A surface rich in carboxylates presents a binder with a problem of desolvation: each acidic group that is covered gives up water and needs a polar partner in return. The target in this case, a Cupin 2 conserved barrel domain protein from Kineococcus, offered such a site, with acidic loops bordering a largely aliphatic patch of strands. The binder was a nanobody of 113 residues. All structures and binding effects described here were predicted by computation, and none was measured.

Target sequence: MGTGRARPAQEFAEPAGPWVPAPAPARGVWNRVLGGEGDDAALLQRYEPGGTSGTEVLRHEHWEEVYVLSGALTDLTSGVVATAGTYAFRPPGMPHGPYRSEGGWEALVTTCPAAATTRPAAAD

Starting nanobody: QVQLQESGGGLVQPGGSLRLSCAASGTTLSLDSTGWYRQAPGKERELVASISSYGIPKYAESVEGRFTISRDNVKNTLYLQMNSLKPEDTAMYYCRDKLSKSWGQGTQVTVSS

Predicted structure:
Amino acid sequence: MGTGRARPAQEFAEPAGPWVPAPAPARGVWNRVLGGEGDDAALLQRYEPGGTSGTEVLRHEHWEEVYVLSGALTDLTSGVVATAGTYAFRPPGMPHGPYRSEGGWEALVTTCPAAATTRPAAAD
Amino acid sequence: QVQLQESGGGLVQPGGSLRLSCAASGTTLSLDSTGWYRQAPGKERELVASISSYGIPKYAESVEGRFTISRDNVKNTLYLQMNSLKPEDTAMYYCRDKLSKSWGQGTQVTVSS
């Protein structure tokens, strides 16, 4: 997990925010923000039965953790199936996916900005 | 390598609005972690707004409530809607793709009477 978070403190509460469709090209994938902003956030992610991230390998410029709550998600590159109770930790830039879930899947996802600031000096 | 092209800048009066666009080419995944930065003369480049691969925005305090970042992943285009513009928003505005660390050429925004 990175540093420099300005996230407000939050006690135990039911998730309140809406489920929002994941950005294209994902289909049948939904995100629900639990807290935070930008690359410094926690969210629930849900795949409907038949949901997919698309056909391309994913990469993100952030640290990422995933803890699987239910269902099964298949990494279409490696063939690995992520099921409840399994965990992934991804450093910035790590290739992963694409994914599909035949029966549905849900996980807790947390992201943290890369250690270096994204605000460079002039004329970089 | 990602190629970025900003557009939509111009001269506006205080209180006016502009919509900036940043078109990306090269790789379709490069817009997953992208943002808008600005640089006024004699000052360091600063973050204005960013949007995560999950679609979660972040704003500088000075623009929150006035600017809205959005992204169209199909068109590989990042947008910045700027409302209630103030003279202190005058700057060259750049988009950046965090993953490739690429910058665009910039588009000038000038807010003056």

Residues are numbered sequentially along each chain, without an antibody numbering scheme. At the start, the binder's CDR2 laid Tyr54 against the target's strands and Ile56 against target Val33, Glu37 and Gly38. From CDR3, Lys98 paired with target Asp39, and Leu99 touched target Arg59 and Glu61. Each candidate was made from the current lead, initially this design, and compared with it.

## Candidate 1: Ser53Asp and Pro57Leu

With Ser53Asp and Pro57Leu, both in CDR2, predicted binding was greatly reduced. Ser53 had been hydrogen-bonded to target His60, and the backbone of Pro57 to that of target Gly38, but the variant could not be placed reliably. An added carboxylate near acidic loops or the loss of proline's rigidity could have been responsible. Neither substitution was kept.

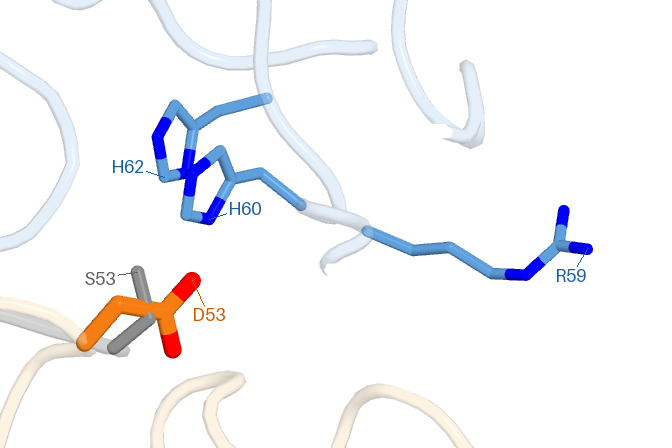
Ser53Asp is shown near target Arg59, His60 and His62, with the old side chain gray, the new one orange and target residues blue. Here and below, any dashes link polar atoms that lie close in one sampled model; the text follows the consensus of the predictions, so the two can differ.

## Candidate 2: Leu31Lys and Leu99Tyr

The predicted effect of Leu31Lys in CDR1 and Leu99Tyr in CDR3 was positive. Leu31 had lacked a consistent partner, whereas lysine formed a salt bridge with target Glu56. Tyr99 lay against target Arg59, without leucine's contact with Glu61. The binder also settled differently, and its framework Asn73 traded a hydrogen bond to target Ala24 for contact with Pro23. Both new side chains suited their partners chemically, though their contributions could not be separated. This became the current lead.

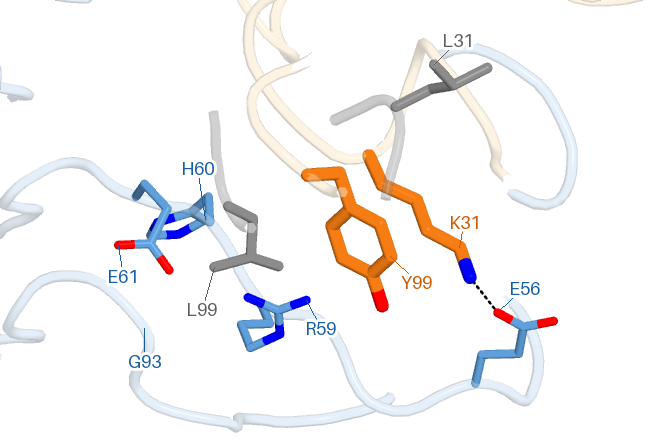
Leu31Lys and Leu99Tyr are shown with target Glu56, Arg59, His60 and Glu61.

## Candidate 3: Ile56Val

Ile56Val left predicted binding essentially unchanged. Valine preserved this CDR2 position's contacts with target Val33, Glu37 and Gly38 and added Ala41, while binder Lys98 picked up target Glu61. A smaller β-branched hydrocarbon apparently served about as well. The current lead retained isoleucine.

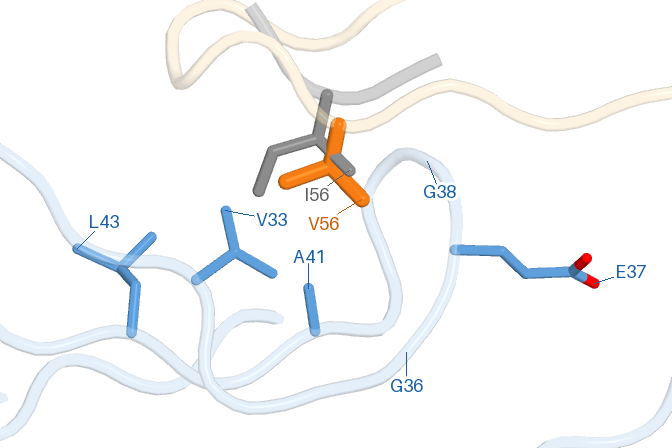
Ile56Val is shown among target Val33, Glu37, Gly38 and Ala41.

## Candidate 4: Lys31Leu and Thr34Asn

Computed binding went down when Lys31Leu and Thr34Asn were combined in CDR1. The salt bridge to target Glu56 disappeared, leaving Leu31 only grazing target Arg59, and binder Ser33 lost a hydrogen bond to target Asp39. Neither residue at position 34 engaged the target consistently. The missing ion pair was a plausible cause, but an indirect effect of Asn34 could not be excluded. Both were discarded.

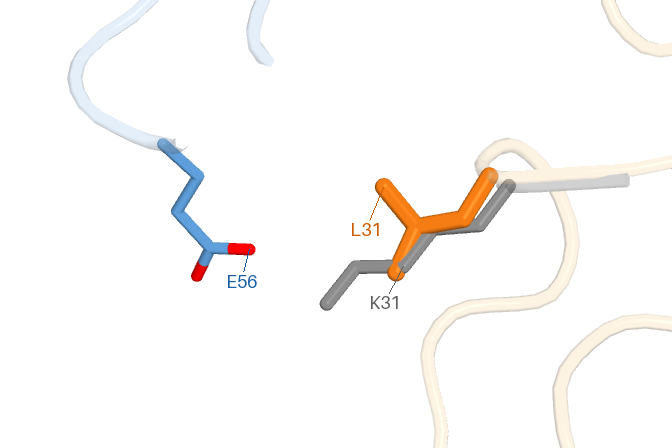
Lys31Leu is shown beside target Glu56.

## Candidate 5: Ser33Gly

The Ser33Gly variant was expected to be a weaker binder. This CDR1 serine had hydrogen-bonded to target Asp39, and glycine made no lasting contact. Removing the hydroxyl probably deprived the carboxylate of a partner, and glycine may also have loosened the loop. Serine stayed.

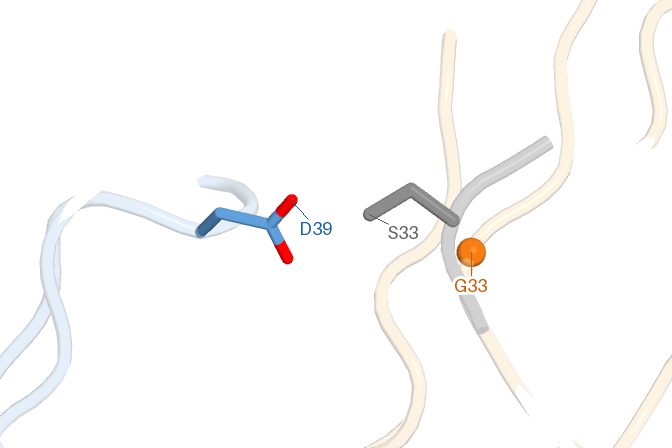
Ser33Gly is shown beside target Asp39.

## Candidate 6: Asp32Gln

Asp32Gln, in CDR1, was inferior by the score. Aspartate had rested against target His60 and Glu61 and hydrogen-bonded to the Glu61 backbone, despite the nearby like charge. Glutamine kept only the side-by-side contact with Glu61, and the binder moved, breaking the bridge from its Lys31 to target Glu56. The short side chain's backbone bond seemed to be worth more than relief from repulsion, and Asp32 was retained.

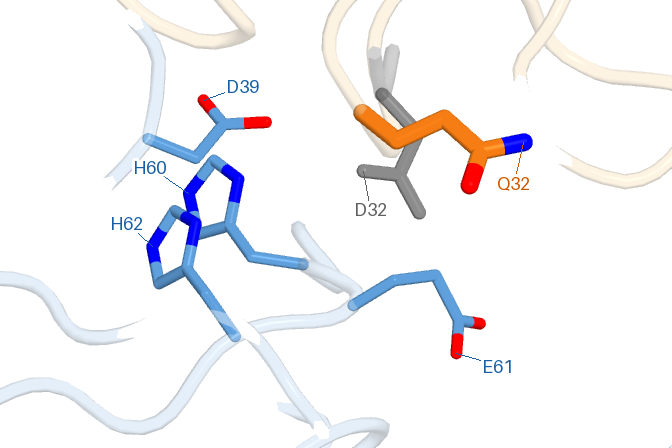
Ile56's neighbouring loop aside, this view shows Asp32Gln with target Asp39, His60, Glu61 and His62.

## Candidate 7: Ile56Leu

For Ile56Leu the predicted effect was negative. Leucine met the same target residues, Val33, Glu37 and Gly38, and even added a main-chain hydrogen bond with Gly38. However, binder Tyr54 lost touch with target Thr111. Moving the branch point outward may have disturbed the fit of CDR2, which valine, branched like isoleucine, had largely preserved. The current lead stood.

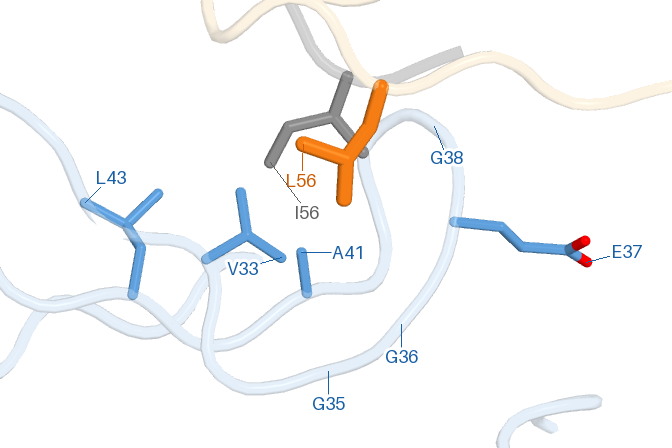
Ile56Leu is shown among target Val33, Glu37, Gly38 and Leu43.

## Candidate 8: Ile56Glu

Computed binding fell steeply with Ile56Glu. Where isoleucine had covered target Val33, Glu37 and Gly38, glutamate yielded no dependable arrangement of the complex. A carboxylate would be costly to desolvate against this nonpolar spot and might also be repelled by Glu37. It was not adopted.

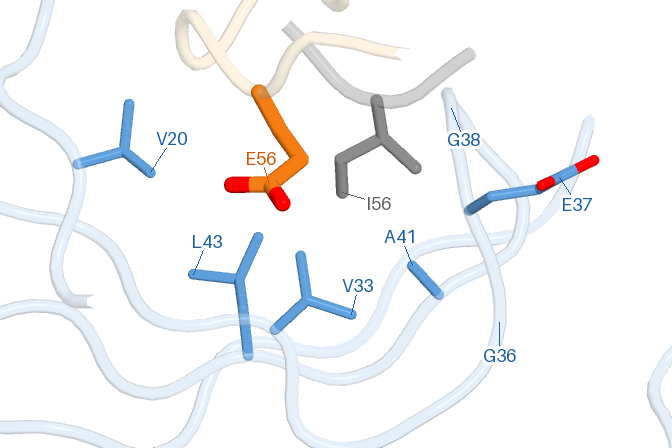
Ile56Glu is shown with target Val33, Glu37, Ala41 and Leu43.

## Candidate 9: Tyr54Ala

Tyr54Ala reduced predicted binding. The CDR2 tyrosine had lain against target Leu43, Glu64 and Thr111 and hydrogen-bonded to Glu64, whereas alanine offered only a backbone hydrogen bond to target Asn31. The binder repositioned, making some new contacts but losing the hold of its Lys31 on target Glu56 and of its Asp32 on target His60 and Glu61. The ring therefore appeared to help set the orientation of the whole nanobody, and it was kept.

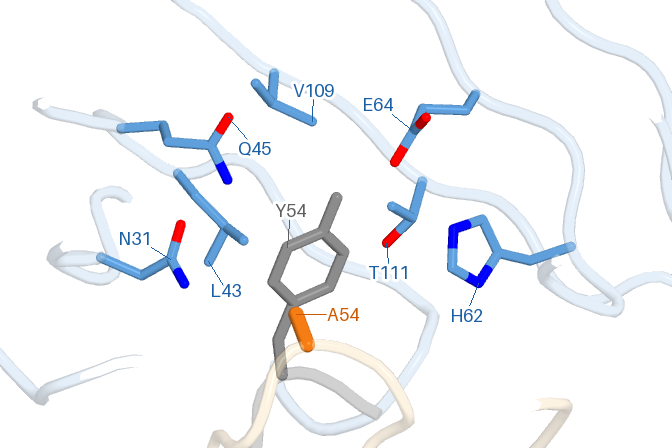
Tyr54Ala is shown with target Asn31, Leu43, Glu64, Val109 and Thr111.

## Candidate 10: Ser30Asp

A weaker binder was expected from Ser30Asp. Serine in CDR1 had sat against target Pro23, while aspartate left it and only brushed target Arg59. In the altered orientation, binder Lys31 lost its salt bridge and binder Asp32 its hydrogen bond to the target backbone. A charged group was probably a poor match for the proline ring, so the current lead kept serine.

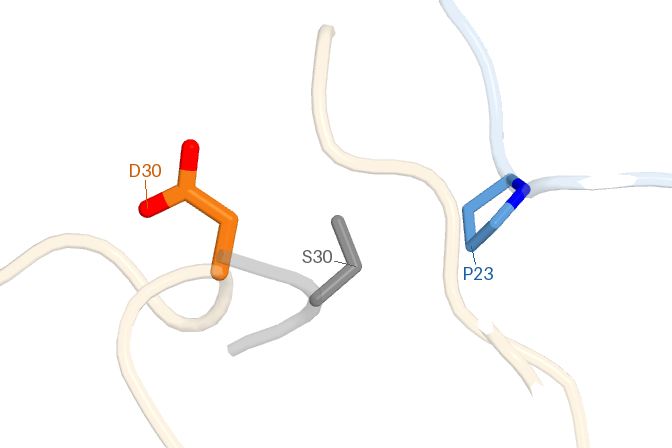
Ser30Asp is shown beside target Pro23.

## Candidate 11: Pro57Ala and Tyr99Gln

Together, Pro57Ala and Tyr99Gln made a candidate that was inferior by the score. Ala57 maintained the main-chain hydrogen bond with target Gly38. Gln99 replaced the ring's contact with target Arg59 by a hydrogen bond to that residue's backbone. Either a more flexible CDR2 or the missing aromatic surface could have explained the decline, and neither change was carried forward.

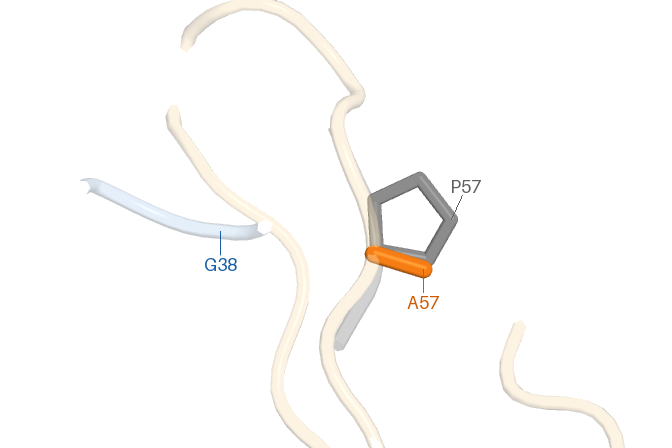
Pro57Ala is shown beside target Gly38.

## Candidate 12: Tyr99Trp

With Tyr99Trp, computed binding went down. Tryptophan rested against target Arg59 just as tyrosine had, so the contacts did not explain the difference. Aromatic character alone was evidently insufficient, and Tyr99 remained.

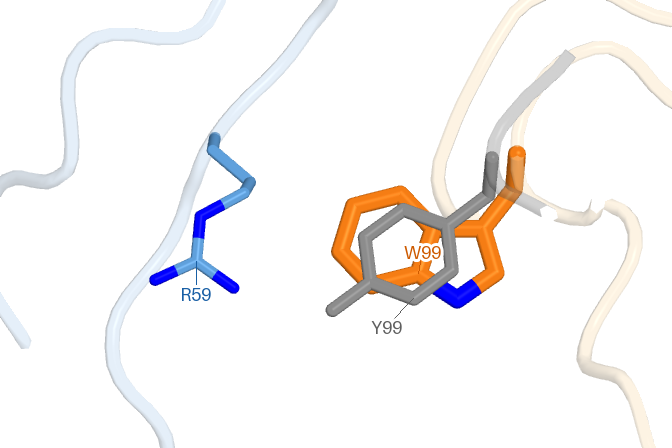
Tyr99Trp is shown against target Arg59.

## Candidate 13: Tyr99Arg

The predicted effect of Tyr99Arg was strongly negative. Unlike tyrosine, arginine scarcely reached target Arg59, and the binder tilted into an arrangement in which its Asp32 lost target His60 and the Glu61 backbone. Repulsion between the guanidinium groups was a likely contributor, since even an acidic site can be locally positive. The substitution was rejected.

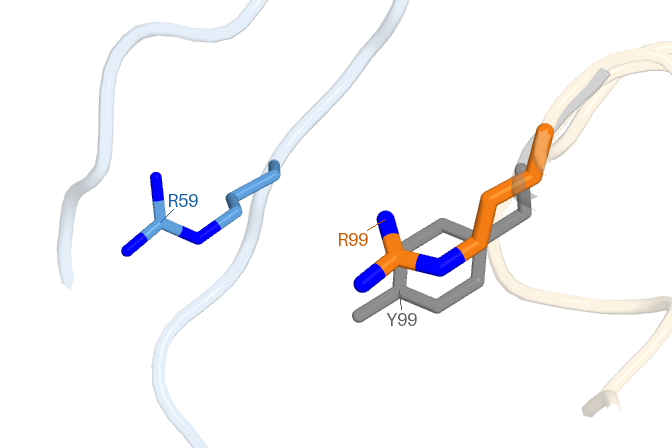
Tyr99Arg is shown near target Arg59.

## Candidate 14: Lys98Tyr

Predicted binding was sharply reduced by Lys98Tyr. The CDR3 lysine had formed a salt bridge with target Asp39, whereas tyrosine made only a glancing contact with target Glu61. A new contact between binder framework Arg45 and Ala122 in the target's tail did not compensate. This position between acidic residues seemed to need a cation, and the current lead was unchanged.

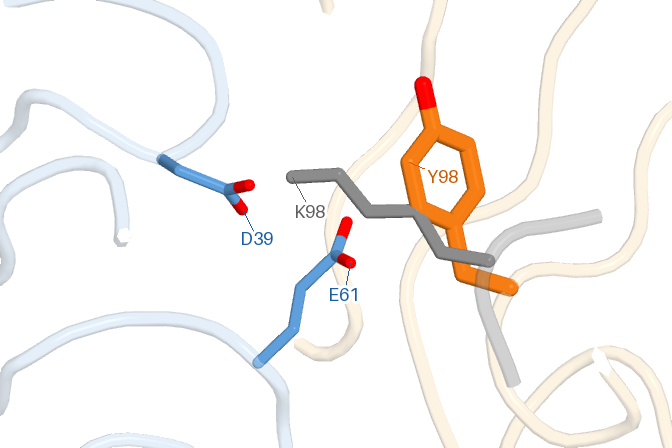
Lys98Tyr is shown with target Asp39 and Glu61.

## Candidate 15: Ser53Tyr

Ser53Tyr improved predicted binding. In the current lead, this CDR2 serine had only skimmed target His62, while tyrosine settled against target His60. The broad ring probably supplied surface contact with the imidazole that serine was too small to make, enough to outweigh the loss of the hydrogen bond between binder Ser33 and target Asp39. This candidate became the current lead.

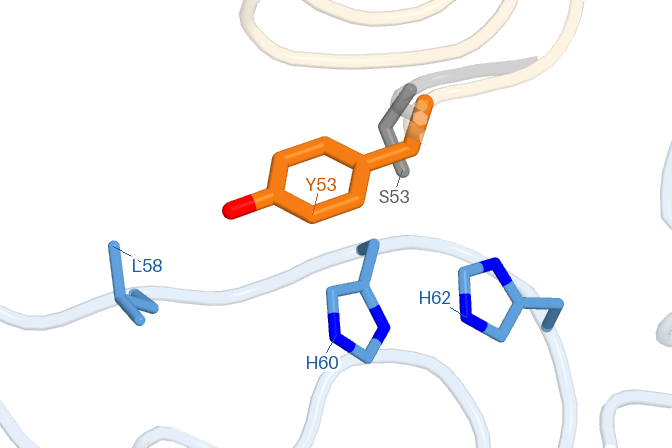
Ser53Tyr is shown with target Leu58, His60 and His62.

## Candidate 16: Ile56Arg

The Ile56Arg variant was expected to be a much weaker binder. Isoleucine's contacts with target Val33 and Glu37 gave way to a complex with no well-defined geometry, even though Glu37 offered an opposite charge. Since glutamate had fared similarly, the position apparently called for a compact nonpolar group rather than a charge of either sign. Isoleucine stayed.

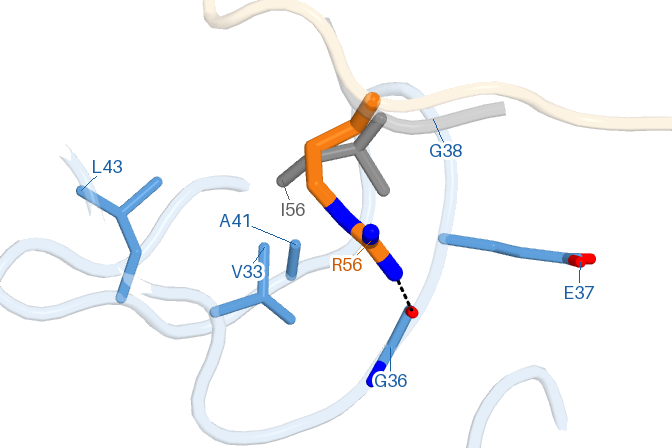
Ile56Arg is shown among target Val33, Glu37, Gly38 and Ala41.

## Candidate 17: Tyr54His

Tyr54His had a negative predicted effect. Histidine preserved the hydrogen bond to target Glu64 and the contact with Leu43, but no longer covered target Asn31, Val109 or Thr111. The smaller, more polar ring seemed to satisfy the carboxylate while leaving the strands underfilled. It was not kept.

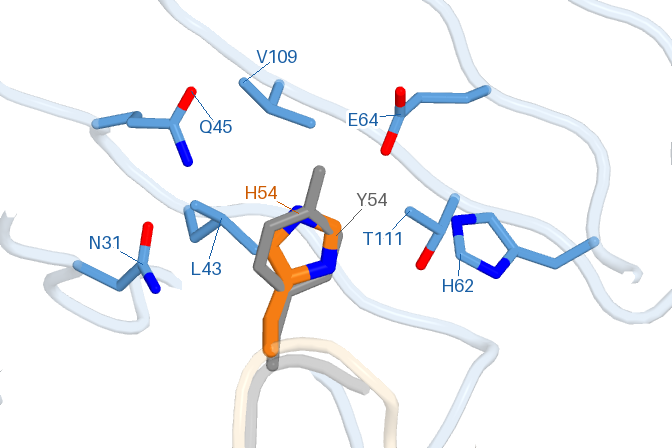
Tyr54His is shown with target Asn31, Leu43, Glu64, Val109 and Thr111.

## Candidate 18: Tyr54Phe

By the score, Tyr54Phe was inferior to the current lead. Phenylalanine still covered target Asn31, Leu43, Val109 and Thr111, but without a hydroxyl it lost the interaction with target Glu64. Together with the histidine result, this suggested that the position needed both the broad ring and the hydrogen bond. Tyrosine was retained.

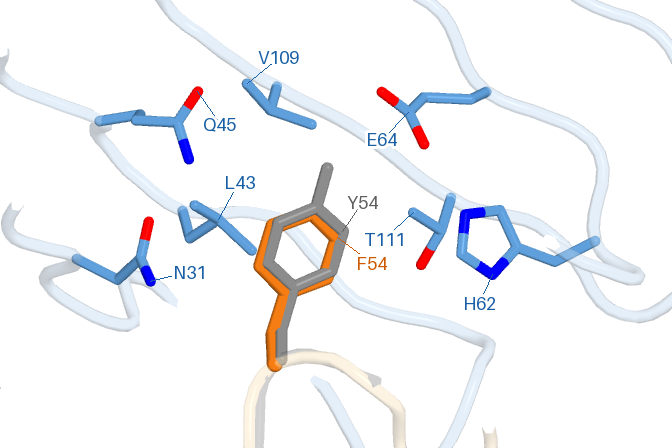
Tyr54Phe is shown with target Leu43, Glu64, Val109 and Thr111.

## Candidate 19: Lys98Arg

Computed binding went up with Lys98Arg. Arginine maintained the salt bridge to target Asp39 and also lay against target Glu61. Its wider, planar cation probably spanned the space between the acidic loops better than lysine's ammonium group. The substitution was carried forward.

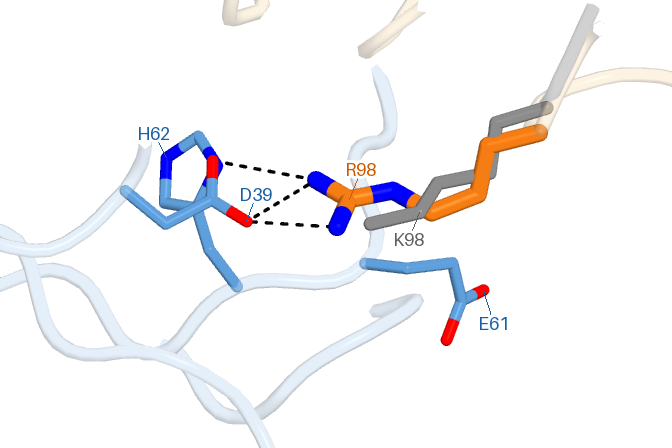
Lys98Arg is shown with target Asp39, Glu61 and His62.

## The resulting design

The best design overall was candidate 19, which combined Leu31Lys, Ser53Tyr, Lys98Arg and Leu99Tyr. Its predicted binding was greatly improved over the start, and its interface was modelled with confidence.

Final nanobody: QVQLQESGGGLVQPGGSLRLSCAASGTTLSKDSTGWYRQAPGKERELVASISYYGIPKYAESVEGRFTISRDNVKNTLYLQMNSLKPEDTAMYYCRDRYSKSWGQGTQVTVSS

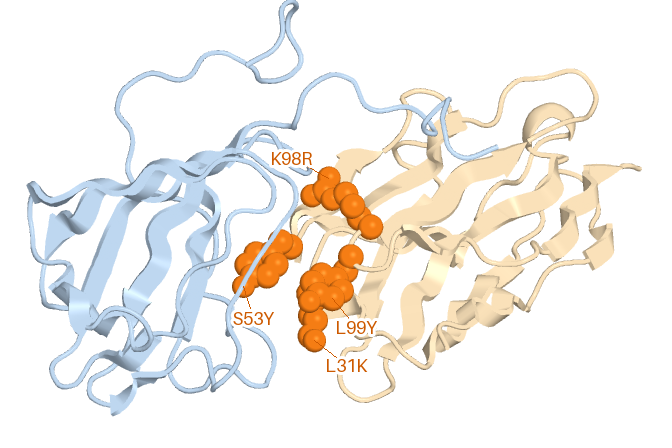
The final complex is shown with the target pale blue, the binder pale orange and the side chains that differ from the start as orange spheres.

## What the predictions favored

Against the target's strands, the predictions favored tyrosine at binder position 54, with its ring over target Leu43, Val109 and Thr111 and its hydroxyl bonded to Glu64. Nearby, they favored a β-branched hydrocarbon, isoleucine or valine, at position 56 against target Val33. Binder Pro57 held the main-chain bond to target Gly38, though it was never varied alone.

Along the loops, they favored cations directed at particular carboxylates: arginine at binder position 98 for target Asp39 and, on evidence from paired substitutions only, lysine at 31 for target Glu56. Tyrosine suited position 53 against target His60 and His62, and position 99 against target Arg59. In CDR1, short polar residues were preferred, with Ser30 beside target Pro23, Asp32 bonded to the target's Glu61 backbone, and serine over glycine at 33.

The changes to avoid, according to the predictions, were a charge of either sign at binder position 56, a cation facing target Arg59, loss of the cation at 98, a carboxylate at 30, and removal of either the ring or the hydroxyl at 54. Each charge needed to suit its immediate neighbours, whatever the acidity of the site as a whole.